Interviewer: The target is barstar, the barnase (RNase) inhibitor, from Azoarcus: MTDPILSAAHNGIHPEGDPLPPPAQCRAAGLSAFTVDLEGCVDKPGLLARLAGTLDFPDWFGHNWDALADCLGDLSWLAAEGYLIVLSRSRQLRSADPSSWETLLEILAEAAELWREHGTPFHVFLTAAEA

The starting minibinder is: SGETFEEYAARAYEETKAALEAMIARRKKRQEKWYQKALKKHGGNEALMTDEELDKLPSSEAEEYRKFFNFRYNLALRRGQ

Co-folded model of the target and the binder:
């Protein structure tokens, strides 16, 4: 038995360079798409601000790694039945603050597993780093 | 018939409480995982942990939990109107 690639069973961080699903495929899968543009981002505070802005994090967001993980595992303020997160233009962050990049991916993977256990699609795509 | 608003609000309160409890449990498990990973990196020598590794560990949580509960419960109430 083969599950659709955008189902909860395949939740996770897709390999860098994988093509983004077309908007029609996202709609058919019930996914709301969010593009986190990291152009010019070089550190943890900047990264957390970009995530909070794009995903409309609520006022209880404490601007730390634990709070990020908590928000990504909740997302109740978004009227969505599934999540697609695109990280774009990450080159400067990965070069300037590789530790924060690694921690972000760890937290996203944890969130993907949490949502898989609840049957909710949660997929992360990485556009090419040169962008 | 169906659920009254009072019954809905009581259920939303309990669901919010459960969500907070689950969040706290996951946070504790994640913090322990980060601590053990950092400890292993330094051969079991806690004194060698860096400021960055320690920065992942908790500081104060009470106000954050109160804000989470109030936000999520009020959101549920607005959606049940």
């Amino acid at each position: 038995m083969t599950d659709p690639i955008l189902s909860a069973a395949h939740n996770g961080i897709h390999p860098e360079g994988d093509p983004l699903p077309p908007p029609a495929q996202c709609r058919a899968a019930g996914l709301s798409a969010f593009t986190v543009d990291l152009e010019g981002c070089v550190d943890k505070p900047g990264l957390l601000a970009r995530l909070a802005g794009t995903l409309d994090f609520p006022d209880w967001f404490g601007h730390n790694w634990d709070a990020l993980a908590d928000c990504l595992g909740d997302l109740s303020w978004l009227a969505a039945e599934g999540y697609l997160i695109v990280l774009s233009r990450s080159r400067q962050l990965r070069s300037a603050d590789p530790s924060s990049w690694e921690t972000l991916l760890e937290i996203l993977a944890e969130a993907a597993e949490l949502w898989r256990e609840h049957g909710t699609p949660f997929h992360v795509f990485l556009t090419a780093a040169e962008a | 018939s169906g659920e009254t608003f009072e019954e809905y609000a009581a259920r939303a309160y309990e669901e919010t409480k459960a969500a907070l409890e689950a969040m706290i449990a996951r946070r504790k498990k994640r913090q322990e995982k980060w601590y053990q990973k950092a400890l292993k990196k330094h051969g079991g020598n806690e004194a060698l942990m860096t400021d960055e590794e320690l920065d992942k560990l908790p500081s104060s949580e009470a106000e954050e939990y109160r804000k989470f509960f109030n936000f999520r419960y009020n959101l549920a109430l607005r959606r049940g109107q």

Designer: All structures and binding outcomes here are computed predictions, not experimental measurements.

Interviewer: The first trial is Arg30Pro+Gln31Asn, in the binder's first helix. Arg30 forms salt bridges with target Asp66, Asp70 and Glu110, and Gln31 hydrogen-bonds to that same Asp66.

Designer: The pair is strongly disfavored by the calculation, and no reliable complex emerges. Proline removes a charge serving three carboxylates and probably distorts the helix, though the shorter Asn31 may contribute.

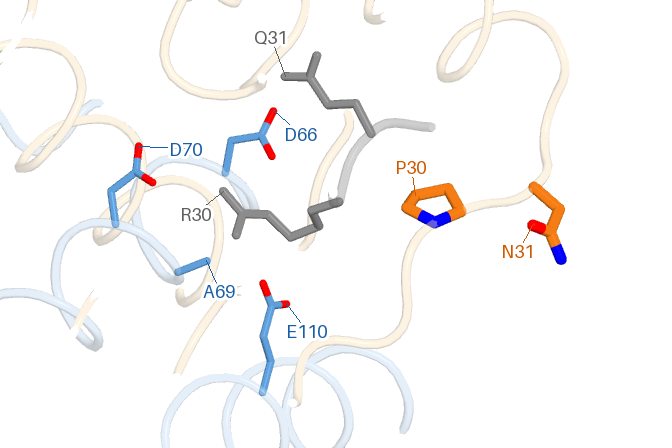
Arg30Pro+Gln31Asn on the earlier pose near target Asp66, Asp70 and Glu110, with old side chains gray, new ones orange and target residues blue. Here and below, any dashes link polar atoms that lie close in one sampled model; a bond that most other predictions lack is treated as absent in the text.

Interviewer: What about Arg26Leu+Phe71Leu? Arg26 rests against target Leu114, while Phe71, in the second helix, meets target Pro58, Trp60 and Trp77.

Designer: Computed binding goes down sharply, and the binder's placement becomes uncertain. Losing a positive charge near an acidic surface could matter, as could losing the ring.

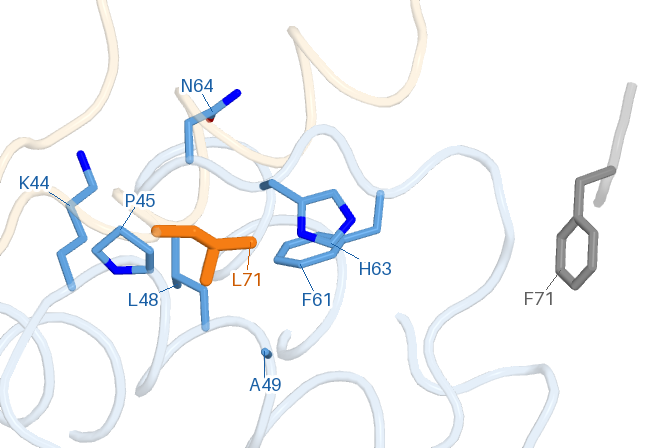
Phe71Leu, overlaid on the earlier pose, with target Phe61, His63 and Asn64.

Interviewer: Next is Arg26His+Glu64Asp. Besides Arg26's contact with target Leu114, this involves Glu64, a second-helix acid close to target Asp70.

Designer: The predicted effect is negative. His26 still reaches Leu114, while Asp64 has no lasting contact. Histidine's weaker charge or aspartate's shorter reach might be responsible.

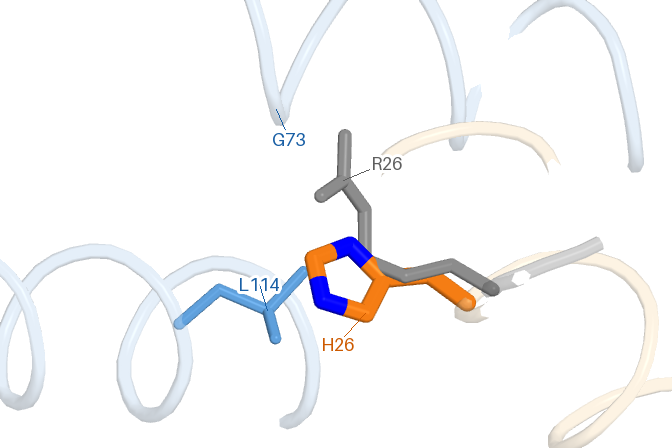
Arg26His beside target Gly73 and Leu114.

Interviewer: And Trp34Arg+Ser59Glu? Trp34, in the first helix, lies against target Trp65 and Ile107 and hydrogen-bonds to Glu106. Ser59, in the binder's loop, has no stable partner.

Designer: This is predicted to be beneficial, and both replacements enter the parent sequence. Arg34 forms a salt bridge with target Asp66, while Glu59 makes no persistent contact. The new charge pair plausibly outweighs the lost aromatic packing, although neither replacement is tried alone.

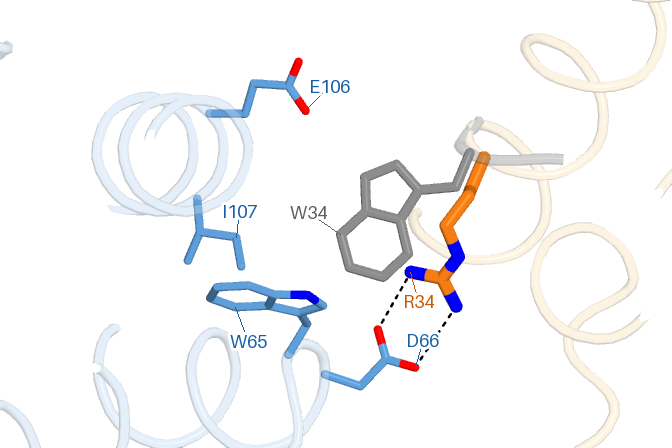
Trp34Arg among target Trp65, Asp66, Glu106 and Ile107.

Interviewer: Then comes Arg26Tyr+Arg34Tyr, replacing the arginines that meet target Leu114 and Asp66.

Designer: It is predicted to be severely damaging, with no dependable binding arrangement. Two positive charges give way to bulky neutral rings, which probably suits this acidic face poorly.

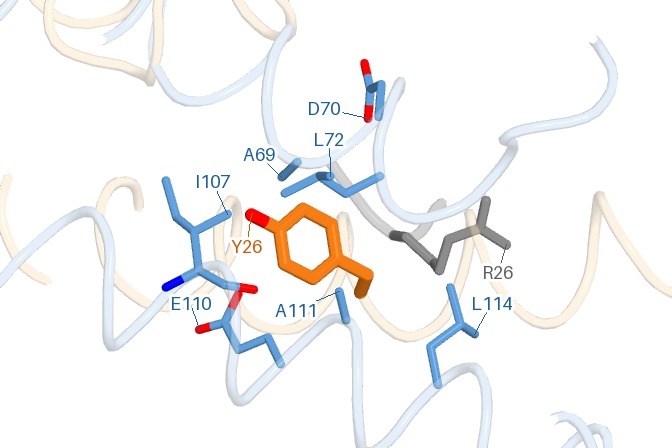
Arg26Tyr on the earlier pose, near target Asp70, Glu110 and Leu114.

Interviewer: How does Phe71His+Gln81Leu fare? Phe71 touches target Pro58, Trp60 and Trp77; Gln81, the binder's last residue, has no regular partner.

Designer: The pair is predicted to be neutral, so the parent sequence stands. His71 keeps Pro58 and Trp60 but loses Trp77, and Leu81 stays uninvolved. A smaller ring apparently suffices here.

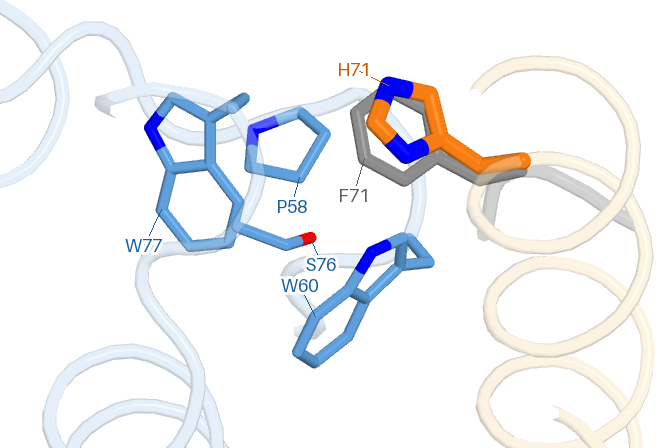
Phe71His with target Pro58, Trp60, Ser76 and Trp77.

Interviewer: Lys37Arg changes a first-helix residue that forms a salt bridge with target Glu106. What happens?

Designer: It is predicted to be tolerated, without a gain, and is not kept. Arg37 makes the same bridge, so either positive side chain seems adequate.

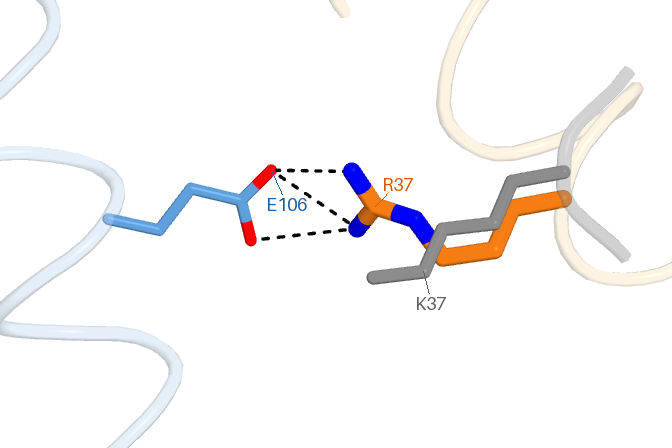
Lys37Arg beside target Glu106.

Interviewer: Now Arg26Asn+Lys67Arg. Arg26 touches target Leu114, and Lys67, in the second helix, lies along target Trp60.

Designer: Computed binding goes down. Arg67 retains Trp60, but Asn26 loses Leu114, and the binder's Arg30 loses its bridge to target Glu110. That points tentatively to position 26, though no trial changes it alone.

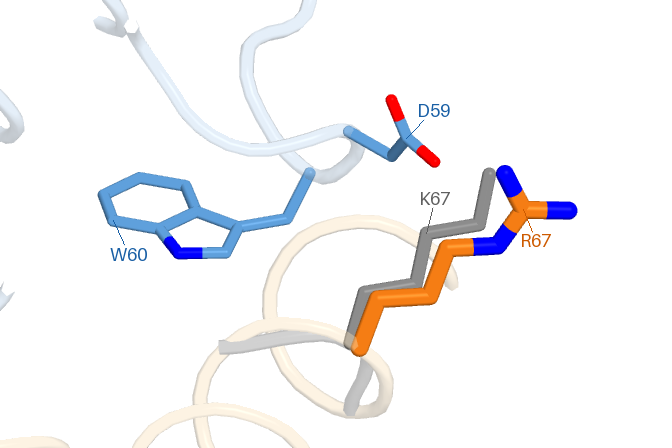
Lys67Arg beside target Asp59 and Trp60.

Interviewer: What of Pro58Asp? The binder's Pro58 sits in its loop without a consistent target contact.

Designer: The predicted effect is strongly negative. Yet Asp58 gains a salt bridge with target Lys44 and touches Asn64, so the contacts don't explain it. Perhaps proline's rigidity holds the loop in a useful shape.

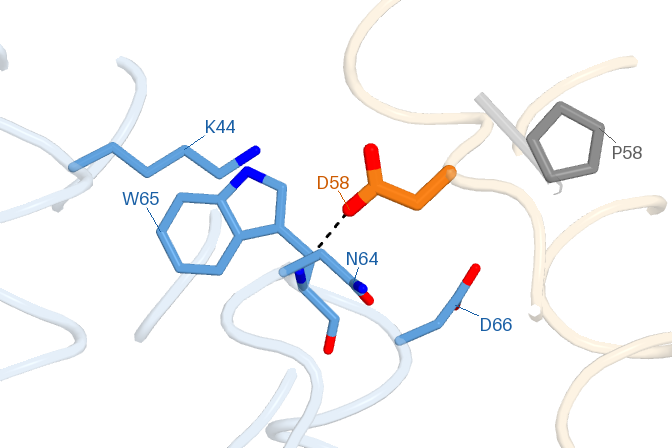
Pro58Asp near target Lys44, Asn64, Trp65 and Asp66, with the old binder overlaid on the new pose.

Interviewer: Arg27His alters a first-helix residue that touches target Asp66 and forms a salt bridge with Asp70.

Designer: The calculation disfavors it heavily. His27 still touches Asp66 but offers Asp70 only a hydrogen bond. The binder's Met23, Arg30 and Gln31 each lose an interaction, although its Asp55 gains several. A full positive charge here probably anchors the helix.

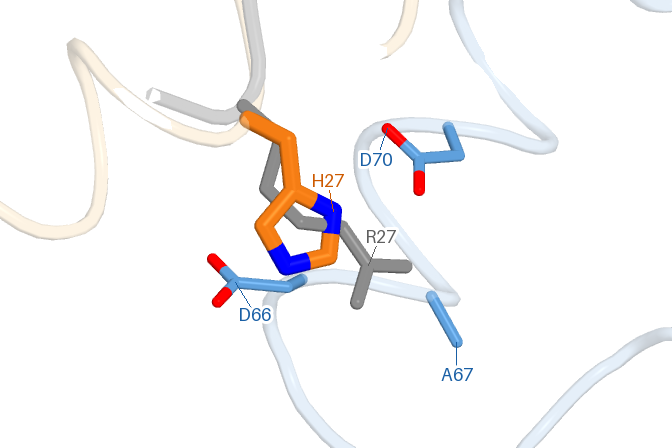
Arg27His with target Asp66, Ala67 and Asp70.

Interviewer: Take Arg30Ile+Glu64Lys. Arg30 bridges target Asp66, Asp70 and Glu110 and touches Ala69. Glu64 meets target Gly62, hydrogen-bonds to Asn64 and sits near Asp70.

Designer: This is predicted to be highly deleterious, leaving no trustworthy model of the complex. Isoleucine cannot pair with those acids, a likely cause, but the lysine's share is unknown.

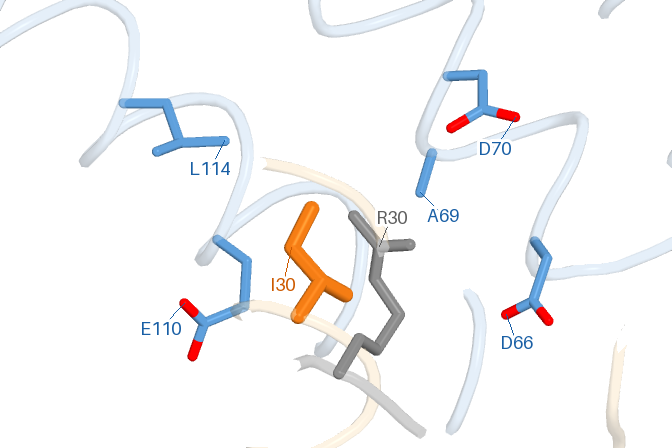
Arg30Ile among target Asp66, Ala69, Asp70 and Glu110.

Interviewer: And Lys67Thr, where the lysine lies against target Trp60?

Designer: The replacement is disfavored by the calculation. Thr67 still touches Trp60, but the binder's Met23 no longer does. A short, branched side chain may support the packing around this tryptophan less well, and it also removes a positive charge.

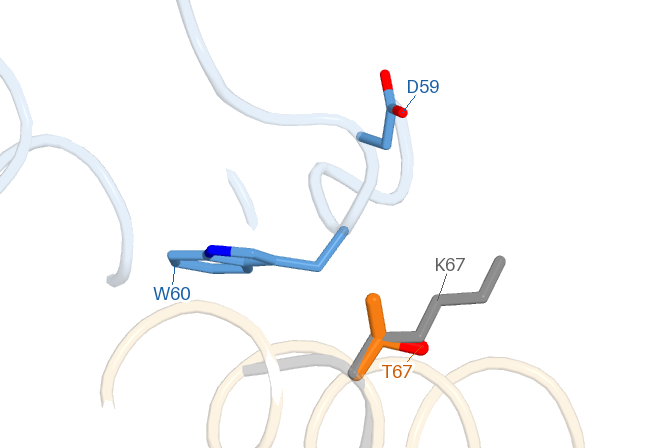
Lys67Thr beside target Asp59 and Trp60.

Interviewer: What does Glu64Gln do? The glutamate contacts target Gly62 and Asn64, with its charge near Asp70.

Designer: Computed binding goes up, and Gln64 joins the parent sequence. It only grazes target Trp60, Gly62 and Ala67, while the binder's Asp55 gains a salt bridge to target Lys44 and hydrogen bonds to Asn64. The amide probably relieves repulsion from Asp70 while preserving the side chain's length.

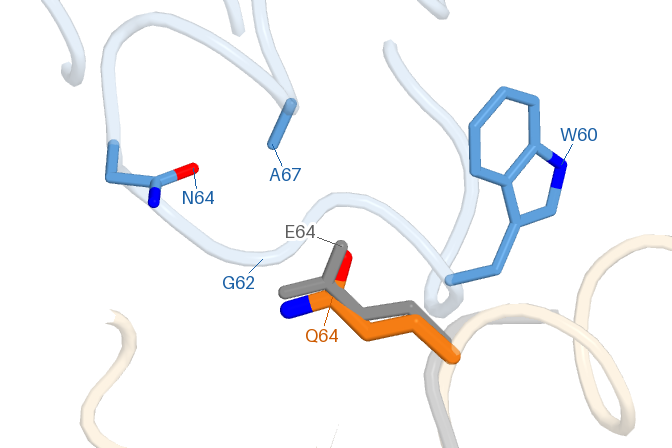
Glu64Gln among target Trp60, Gly62, Asn64 and Ala67.

Interviewer: Arg34Asp reverses the charge of a residue paired with target Asp66. With what result?

Designer: Predicted binding goes down steeply. Asp34 finds no stable partner, the binder shifts, and its Asp55 loses the bridge to target Lys44. Repulsion in place of attraction is the likely reason.

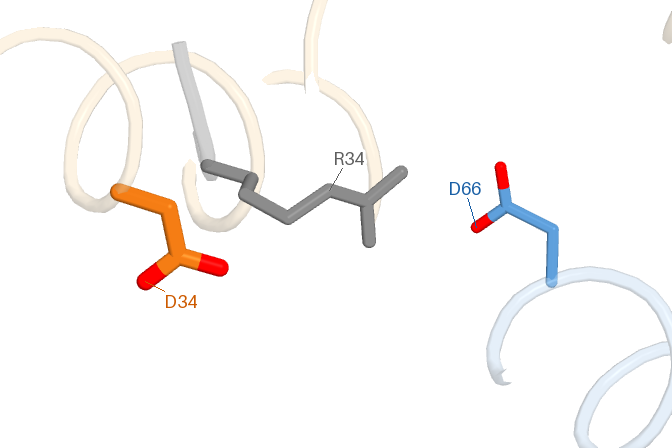
Arg34Asp beside target Asp66.

Interviewer: Consider Leu57Ser+Phe71His. Leu57, in the loop, touches target Asn64, and Phe71 meets target Pro58, Trp60 and Trp77.

Designer: The combination is predicted to be advantageous, and both are carried forward. Ser57 keeps Asn64 and adds a hydrogen bond to the backbone of target Gly62. His71 holds Pro58 and Trp60, while the binder's Leu75 picks up Trp77. Since His71 appeared in a neutral pair earlier, serine's hydroxyl is the likelier source of the gain, though it is never isolated.

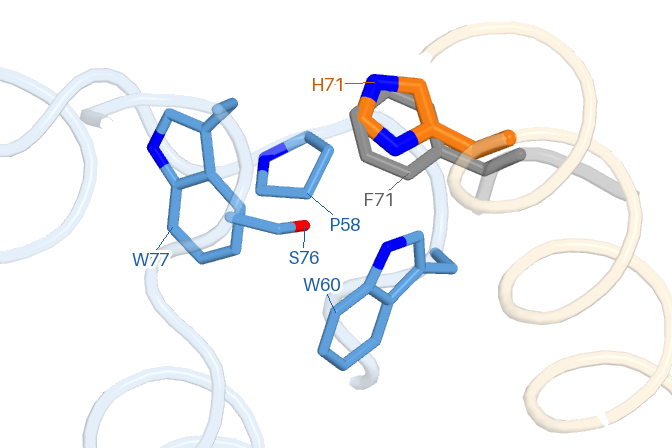
Phe71His with target Pro58, Trp60, Ser76 and Trp77.

Interviewer: What about Met23Tyr+Glu59Asp? Met23, in the first helix, contacts target Trp60 and Asp70, and Glu59 just brushes target Phe61.

Designer: The predicted effect is negative, and large. Tyr23 hydrogen-bonds to Asp70 but loses Trp60, Asp59 has no lasting contact, and the binder's Arg26 leaves target Leu114. A rigid ring may fit worse than flexible methionine, though the loop change could contribute.

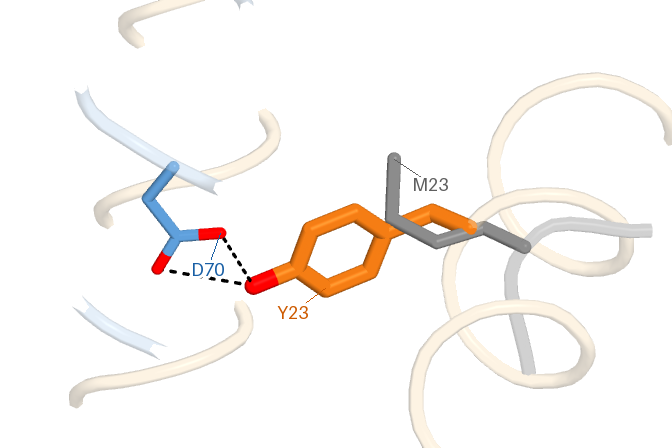
Met23Tyr beside target Asp70, with the old binder overlaid on the new pose.

Interviewer: Which design ranks best overall?

Designer: The one carrying Trp34Arg+Leu57Ser+Ser59Glu+Glu64Gln+Phe71His. It is predicted to bind far better than the start, with a confidently modelled interface.

Its sequence is: SGETFEEYAARAYEETKAALEAMIARRKKRQEKRYQKALKKHGGNEALMTDEELDKSPESEAEQYRKFFNHRYNLALRRGQ

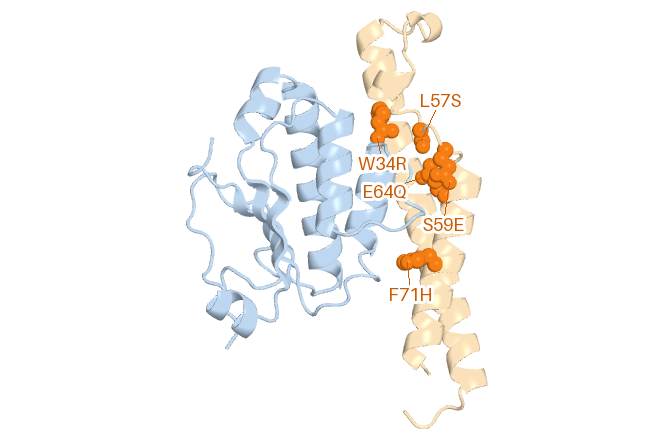
The final complex, with the target pale blue, the binder pale orange and side chains that differ from the start as orange spheres.

Interviewer: What does this target want from a binder?

Designer: The predictions favor long, positive side chains facing the target's acidic patch of Asp66, Asp70 and Glu110, supplied by the binder's Arg27, Arg30 and Arg34. They also favor keeping Arg26 against target Leu114, although the evidence there comes only from paired replacements. Nearby, binder position 64 does better as a neutral amide than as an acid.

Around target Trp60, the models favor Met23, a long side chain at 67, and rings at 68 and 71, where histidine serves. The binder's Arg72 pairs with target Asp74, and Leu75 covers Ser76 and Trp77. In the binder's loop, the favored arrangement keeps Pro58 and uses the small polar Asp55 and Ser57 to reach target Lys44, Gly62 and Asn64.

The calculations argue against neutralizing or reversing the central arginines, shortening Lys67, or trading the loop proline for an acid, even when that adds a salt bridge.